Student: The target is a bacterial four helix bundle protein: MDYRPIPDRTFEFAVRITKLCSHLDQQPGTPRLLANQLFRSGTSIGANIAESGSAESDRDFISKQSIALKEAKETRYCLRLLIQSEMIPETKVSSLLDECEQLIKIISKSILTAKRKLK
The starting minibinder is: SNYLNKRKSFELPDEPEENERIKKALRGFSLEELKRLYKAFEEQLKRRPGHRSAKIMLKLLAEVIKEKR

Tutor: All structures and binding outcomes here are computed predictions, not measurements.

Student: The first variant is F10T. Phe10, in the binder's first helix, rests against the target's Arg16. What happens?

Tutor: Predicted affinity falls. The variant cannot be placed reliably on the target, so its contacts are unknown, though threonine may offer the arginine too little surface. The starting design remains the template, the best design so far, on which each variant is built.

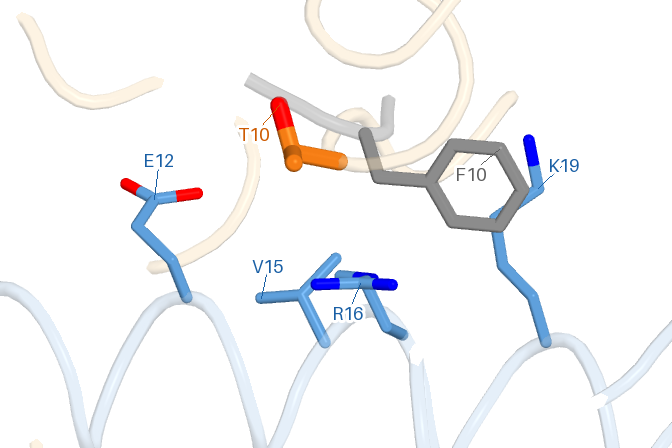
F10T is shown with the old side chain in gray, the new one in orange, and target residues Glu12, Val15, Arg16 and Lys19 in blue. Throughout, dashed lines are the polar contacts of just the one model drawn; the description keeps to bonds found in a majority of the models.

Student: What about Y3P? Binder Tyr3, in the same helix, has no steady contact with the target.

Tutor: It is predicted to be neutral, so the template stays. Proline makes no lasting contact either. It often disrupts helices, but probably costs little so near the start of the chain.

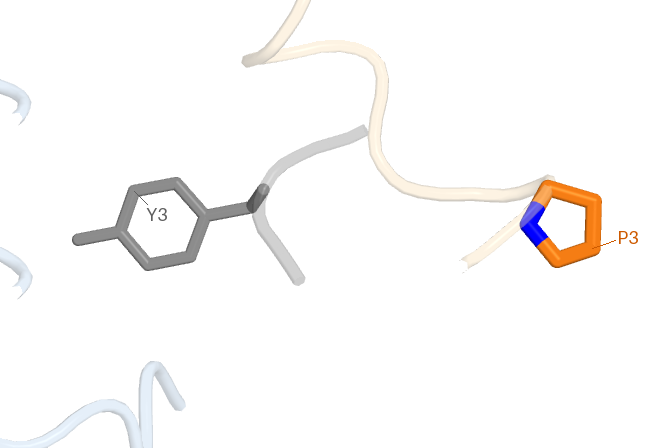
Y3P is shown with the old binder overlaid on the new pose and no target residue close enough to draw.

Student: Ala25, in the binder's second helix, touches target Phe39. How does A25V fare?

Tutor: Predicted binding is weaker, and alanine is retained. No dependable pose emerges. Valine branches right beside the backbone, which suits helices poorly and may fit awkwardly here.

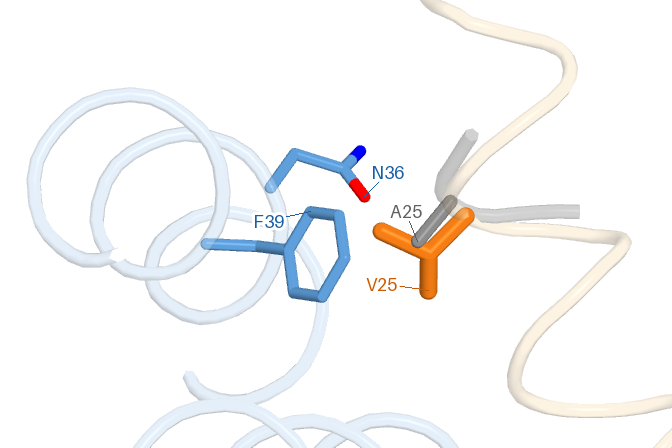
A25V is shown beside target Asn36 and Phe39.

Student: L12F changes a binder loop residue that lies against target Val15. What is the result?

Tutor: The mutation is predicted to be deleterious, so Leu12 stays. The binder's placement becomes uncertain, leaving no contacts to interpret. Perhaps the rigid ring cannot settle where leucine does.

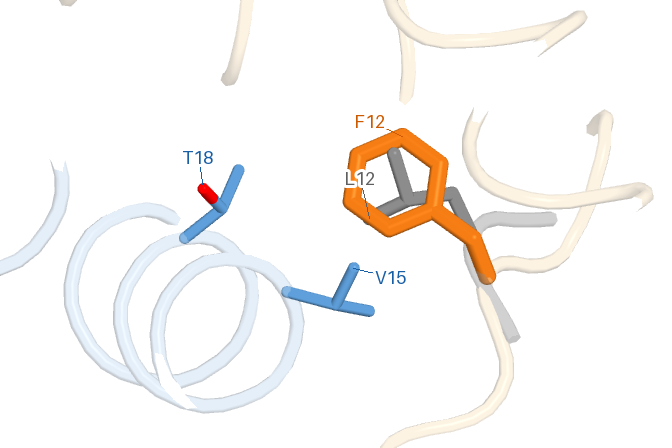
L12F is shown with target Val15 and Thr18.

Student: Gly28, at the end of the binder's second helix, makes a backbone hydrogen bond to target Arg40. What does G28N do?

Tutor: Predicted affinity rises, and this variant becomes the template. Asn28 only grazes target Asn36, so the contacts don't explain the gain well. Replacing a flexible glycine may steady the end of the helix.

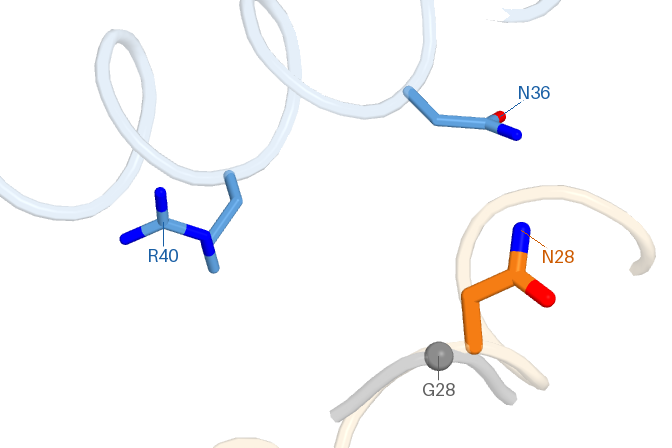
G28N is shown near target Asn36 and Arg40.

Student: And A25L, back at the binder alanine that touches target Phe39?

Tutor: Predicted binding is far stronger, and Leu25 joins Asn28 in the template. It contacts target Cys21 and Asn36 as well as Phe39, while binder Leu12 gains contact with target Lys19. Leucine probably fills space that alanine leaves empty. It reaches farther than valine and suits a helix better, which could explain their difference, although valine was tried on a template without Asn28.

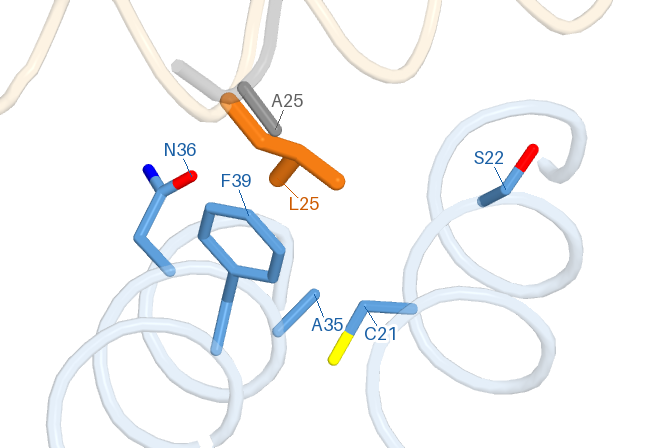
A25L is shown among target Cys21, Ser22, Ala35, Asn36 and Phe39.

Student: Binder Phe10 still rests on target Arg16. What does F10T do on this template?

Tutor: This time predicted affinity is about unchanged, and the template keeps Phe10. Thr10 also lies against Arg16. With a better anchor elsewhere, the binder may depend less on the ring. A mutation's effect can change with the sequence around it.

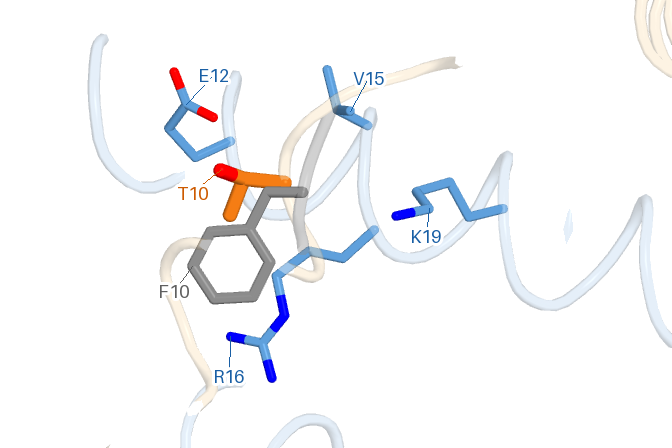
F10T is shown with target Glu12, Val15, Arg16 and Lys19.

Student: Ile22, in the binder's second helix, sits against target Thr18. How does I22L compare?

Tutor: It is expected to be a far weaker binder and is dropped. Leu22 still touches Thr18, but its neighbors shift. Binder Glu18 loses its packing against target Ser22, and binder Arg21 loses a hydrogen bond to that serine's backbone, leaning on target Ser22 and Asp25 instead. Isoleucine's particular shape may keep this polar network aligned.

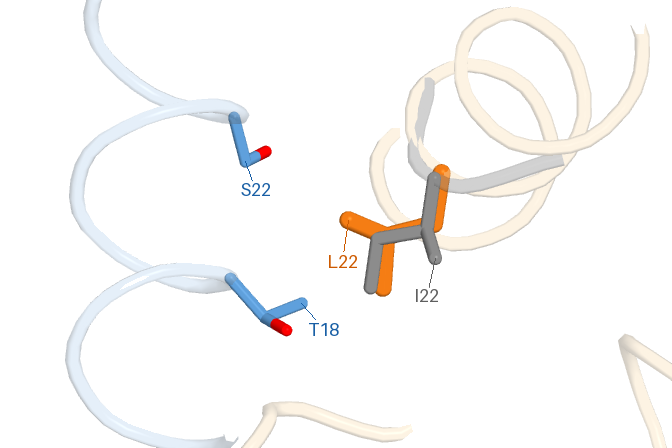
I22L is shown beside target Thr18 and Ser22.

Student: Met57, in the binder's fourth helix, just brushes target Thr18. What about M57S?

Tutor: Predicted affinity falls sharply, so Met57 stays. Serine has no steady target contact, and binder Leu12 loses touch with target Lys19. Binder Arg36 gains packing against target Glu51, and binder Arg48 a salt bridge to target Glu12, without making up for it. The contacts hardly explain so large a loss; methionine may also support the binder's own fold.

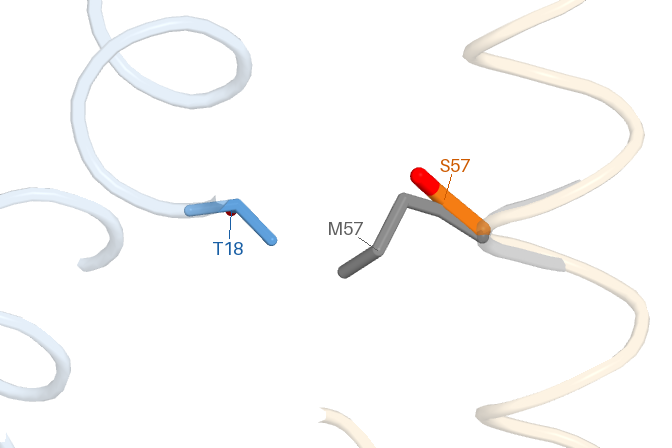
M57S is shown with target Thr18.

Student: Arg48, in a binder loop, forms a salt bridge with target Asp8. What follows from R48P?

Tutor: Predicted binding is much the same, and the template is unchanged. Pro48 doesn't engage the target, while binder Phe10 picks up contact with target Glu12. The bridge seems dispensable, perhaps because binder Gln44 and Arg47 also pair with Asp8.

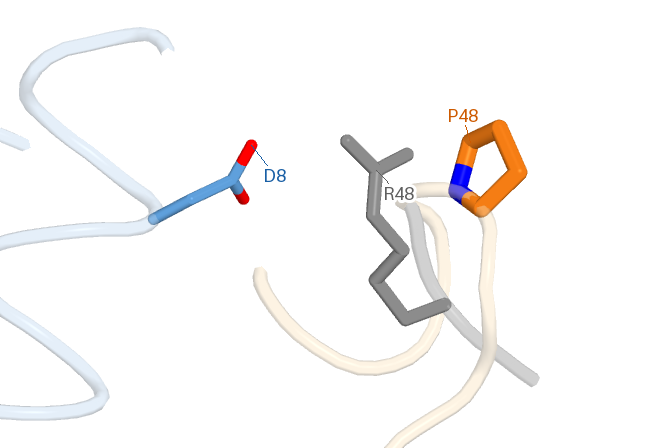
R48P is shown near target Asp8.

Student: The next variant combines L25F and R36M. Binder Leu25 touches target Cys21, Asn36 and Phe39. Arg36, in the binder's third helix, has a hydrogen bond to target Asn48 and a salt bridge to target Glu51. What happens?

Tutor: Together they are predicted to be neutral, and neither is carried forward. Phe25 spreads over target Cys21, Ser22, Asp25, Ala35 and Phe39, while Met36 finds no steady partner. Binder Arg21 gains contacts with target Ser22 and His23, but binder Glu18 lets go of Ser22, and binder Leu12 of target Thr18. Both mutations could be harmless, or a gain could cancel a loss.

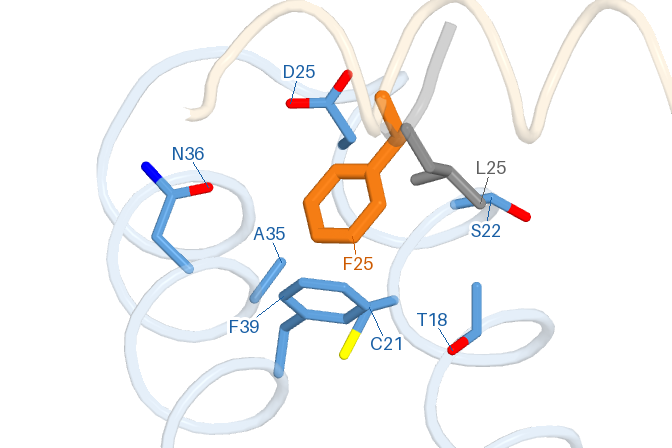
L25F is shown with the old binder overlaid on the new pose, near target Cys21, Ser22, Asp25, Ala35, Asn36 and Phe39.

Student: What about F41W with H51F? Phe41, in the binder's third helix, contacts target Phe11. His51, in the following loop, also touches Phe11 and hydrogen bonds to target Glu12.

Tutor: The pair is predicted to stabilize the complex, and both enter the template. Trp41 covers target Phe11, Ala14 and Val15, and Phe51 meets Phe11 and Val15. Binder Arg48 moves its salt bridge to target Glu12 while resting against Asp8, and binder Met57 settles onto target Thr18. Binder Arg36 loses its bond to target Asn48, and binder Leu37 its contact with target Thr43. Fuller burial of the hydrophobic patch probably helps, but neither mutation can be credited alone.

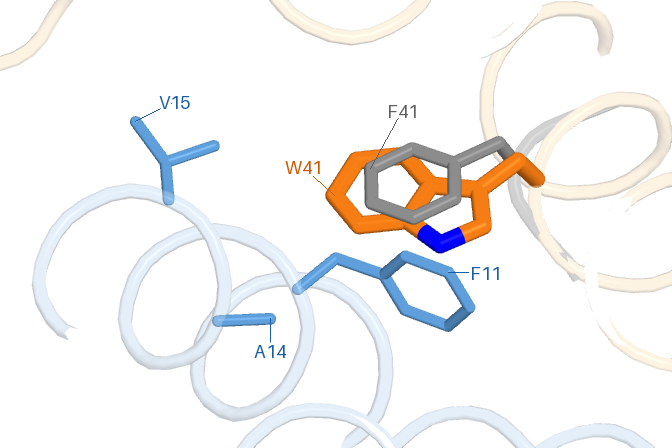
F41W is shown with target Phe11, Ala14 and Val15.

Student: In this template, binder Asn28 hydrogen bonds to target Asn36 and, through its backbone, to Arg40. Binder Arg47 forms a salt bridge with target Asp8. How do N28T and R47N fare together?

Tutor: Predicted affinity holds about level, so the template stays. Thr28 keeps only the backbone bond, Asn47 has no lasting target contact, and binder Phe51 gains contact with target Glu12. This suggests that neither lost interaction is essential, although the mutations aren't tested separately.

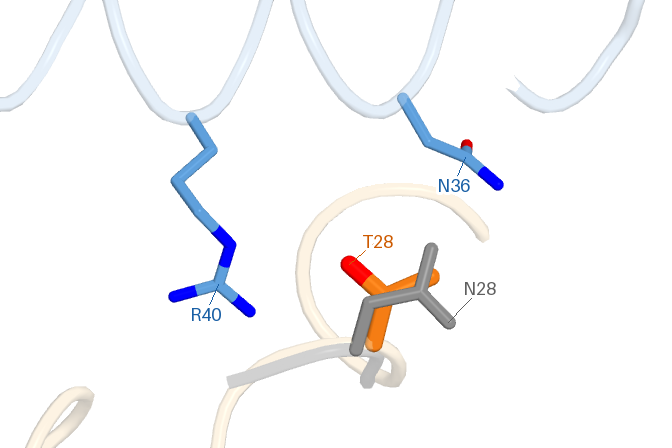
N28T is shown beside target Asn36 and Arg40.

Student: Arg21, in the binder's second helix, hydrogen bonds to the side chain and backbone of target Ser22 and lies against Gln26. What does R21H do?

Tutor: It is expected to bind about equally well, and Arg21 is retained. His21 touches target Ser22, Asp25 and Gln26 and hydrogen bonds to Asp25. One set of polar contacts apparently substitutes for another.

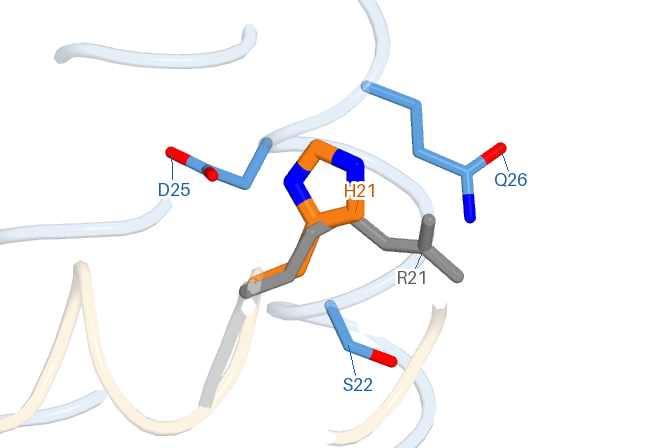
R21H is shown with target Ser22, Asp25 and Gln26.

Student: Leu26, in the same binder helix, sits against target Phe39. And L26R?

Tutor: It is predicted to destabilize the complex greatly, so Leu26 stays. No trustworthy pose is found. The likely problem is a charged side chain in a hydrophobic spot with little access to water.

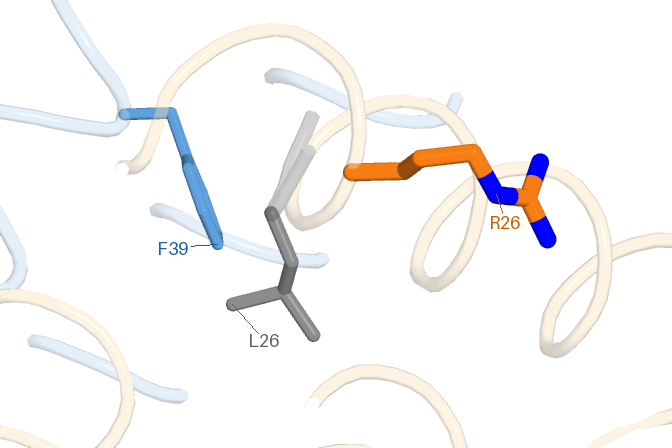
L26R is shown near target Phe39, with the variant overlaid on the earlier design's pose.

Student: Ala40, in the binder's third helix, touches target Phe11 and Ala47. What about A40M?

Tutor: Predicted binding is far weaker, and alanine is kept. Met40 contacts target Ala47 and Ala50 but no longer Phe11. The helices probably approach so closely here that a long side chain disturbs their fit.

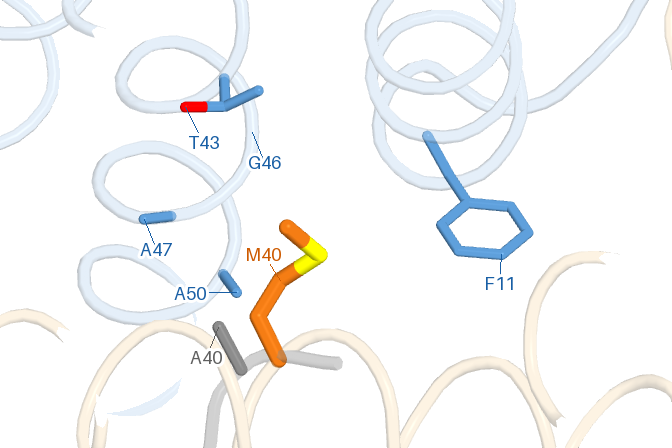
A40M is shown among target Phe11, Thr43, Gly46, Ala47 and Ala50.

Student: Which design comes out best overall?

Tutor: The template carrying G28N, A25L, F41W and H51F. Its interface is modelled with confidence, and it is expected to be a far stronger binder than the start. Its sequence is: SNYLNKRKSFELPDEPEENERIKKLLRNFSLEELKRLYKAWEEQLKRRPGFRSAKIMLKLLAEVIKEKR

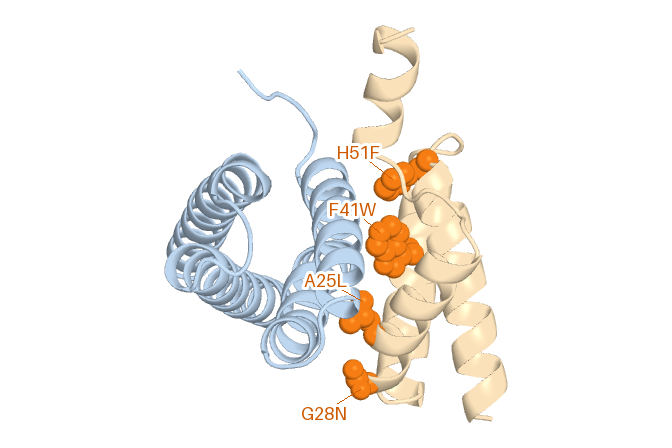
The final complex is shown with the target in pale blue, the binder in pale orange, and side chains that differ from the start as orange spheres.

Student: So what does this target want from a binder?

Tutor: The predictions favor well-fitted hydrophobic cover on two target patches. Around target Cys21 and Phe39, they favor leucine at binder positions 25 and 26, with phenylalanine at 25 tolerated alongside R36M. Around target Phe11, Ala14 and Val15, they favor the binder's aromatic pair Trp41 and Phe51, with a small alanine at 40. Between the patches, binder Ile22 and Met57 at target Thr18 are worth keeping, as is Leu12 nearby.

Polar binder positions look more forgiving. Asparagine is favored over glycine at 28, while variants changing 21, 36, 47 or 48 are predicted to be neutral, though 36 and 47 change only in paired mutations.

The predictions argue most strongly against arginine at binder position 26, bulk at 40, a small polar residue at 57, and even the modest swap to leucine at 22. On the starting template, they also disfavor valine at 25, phenylalanine at 12 and threonine at 10, though the last is tolerated once Leu25 and Asn28 are present.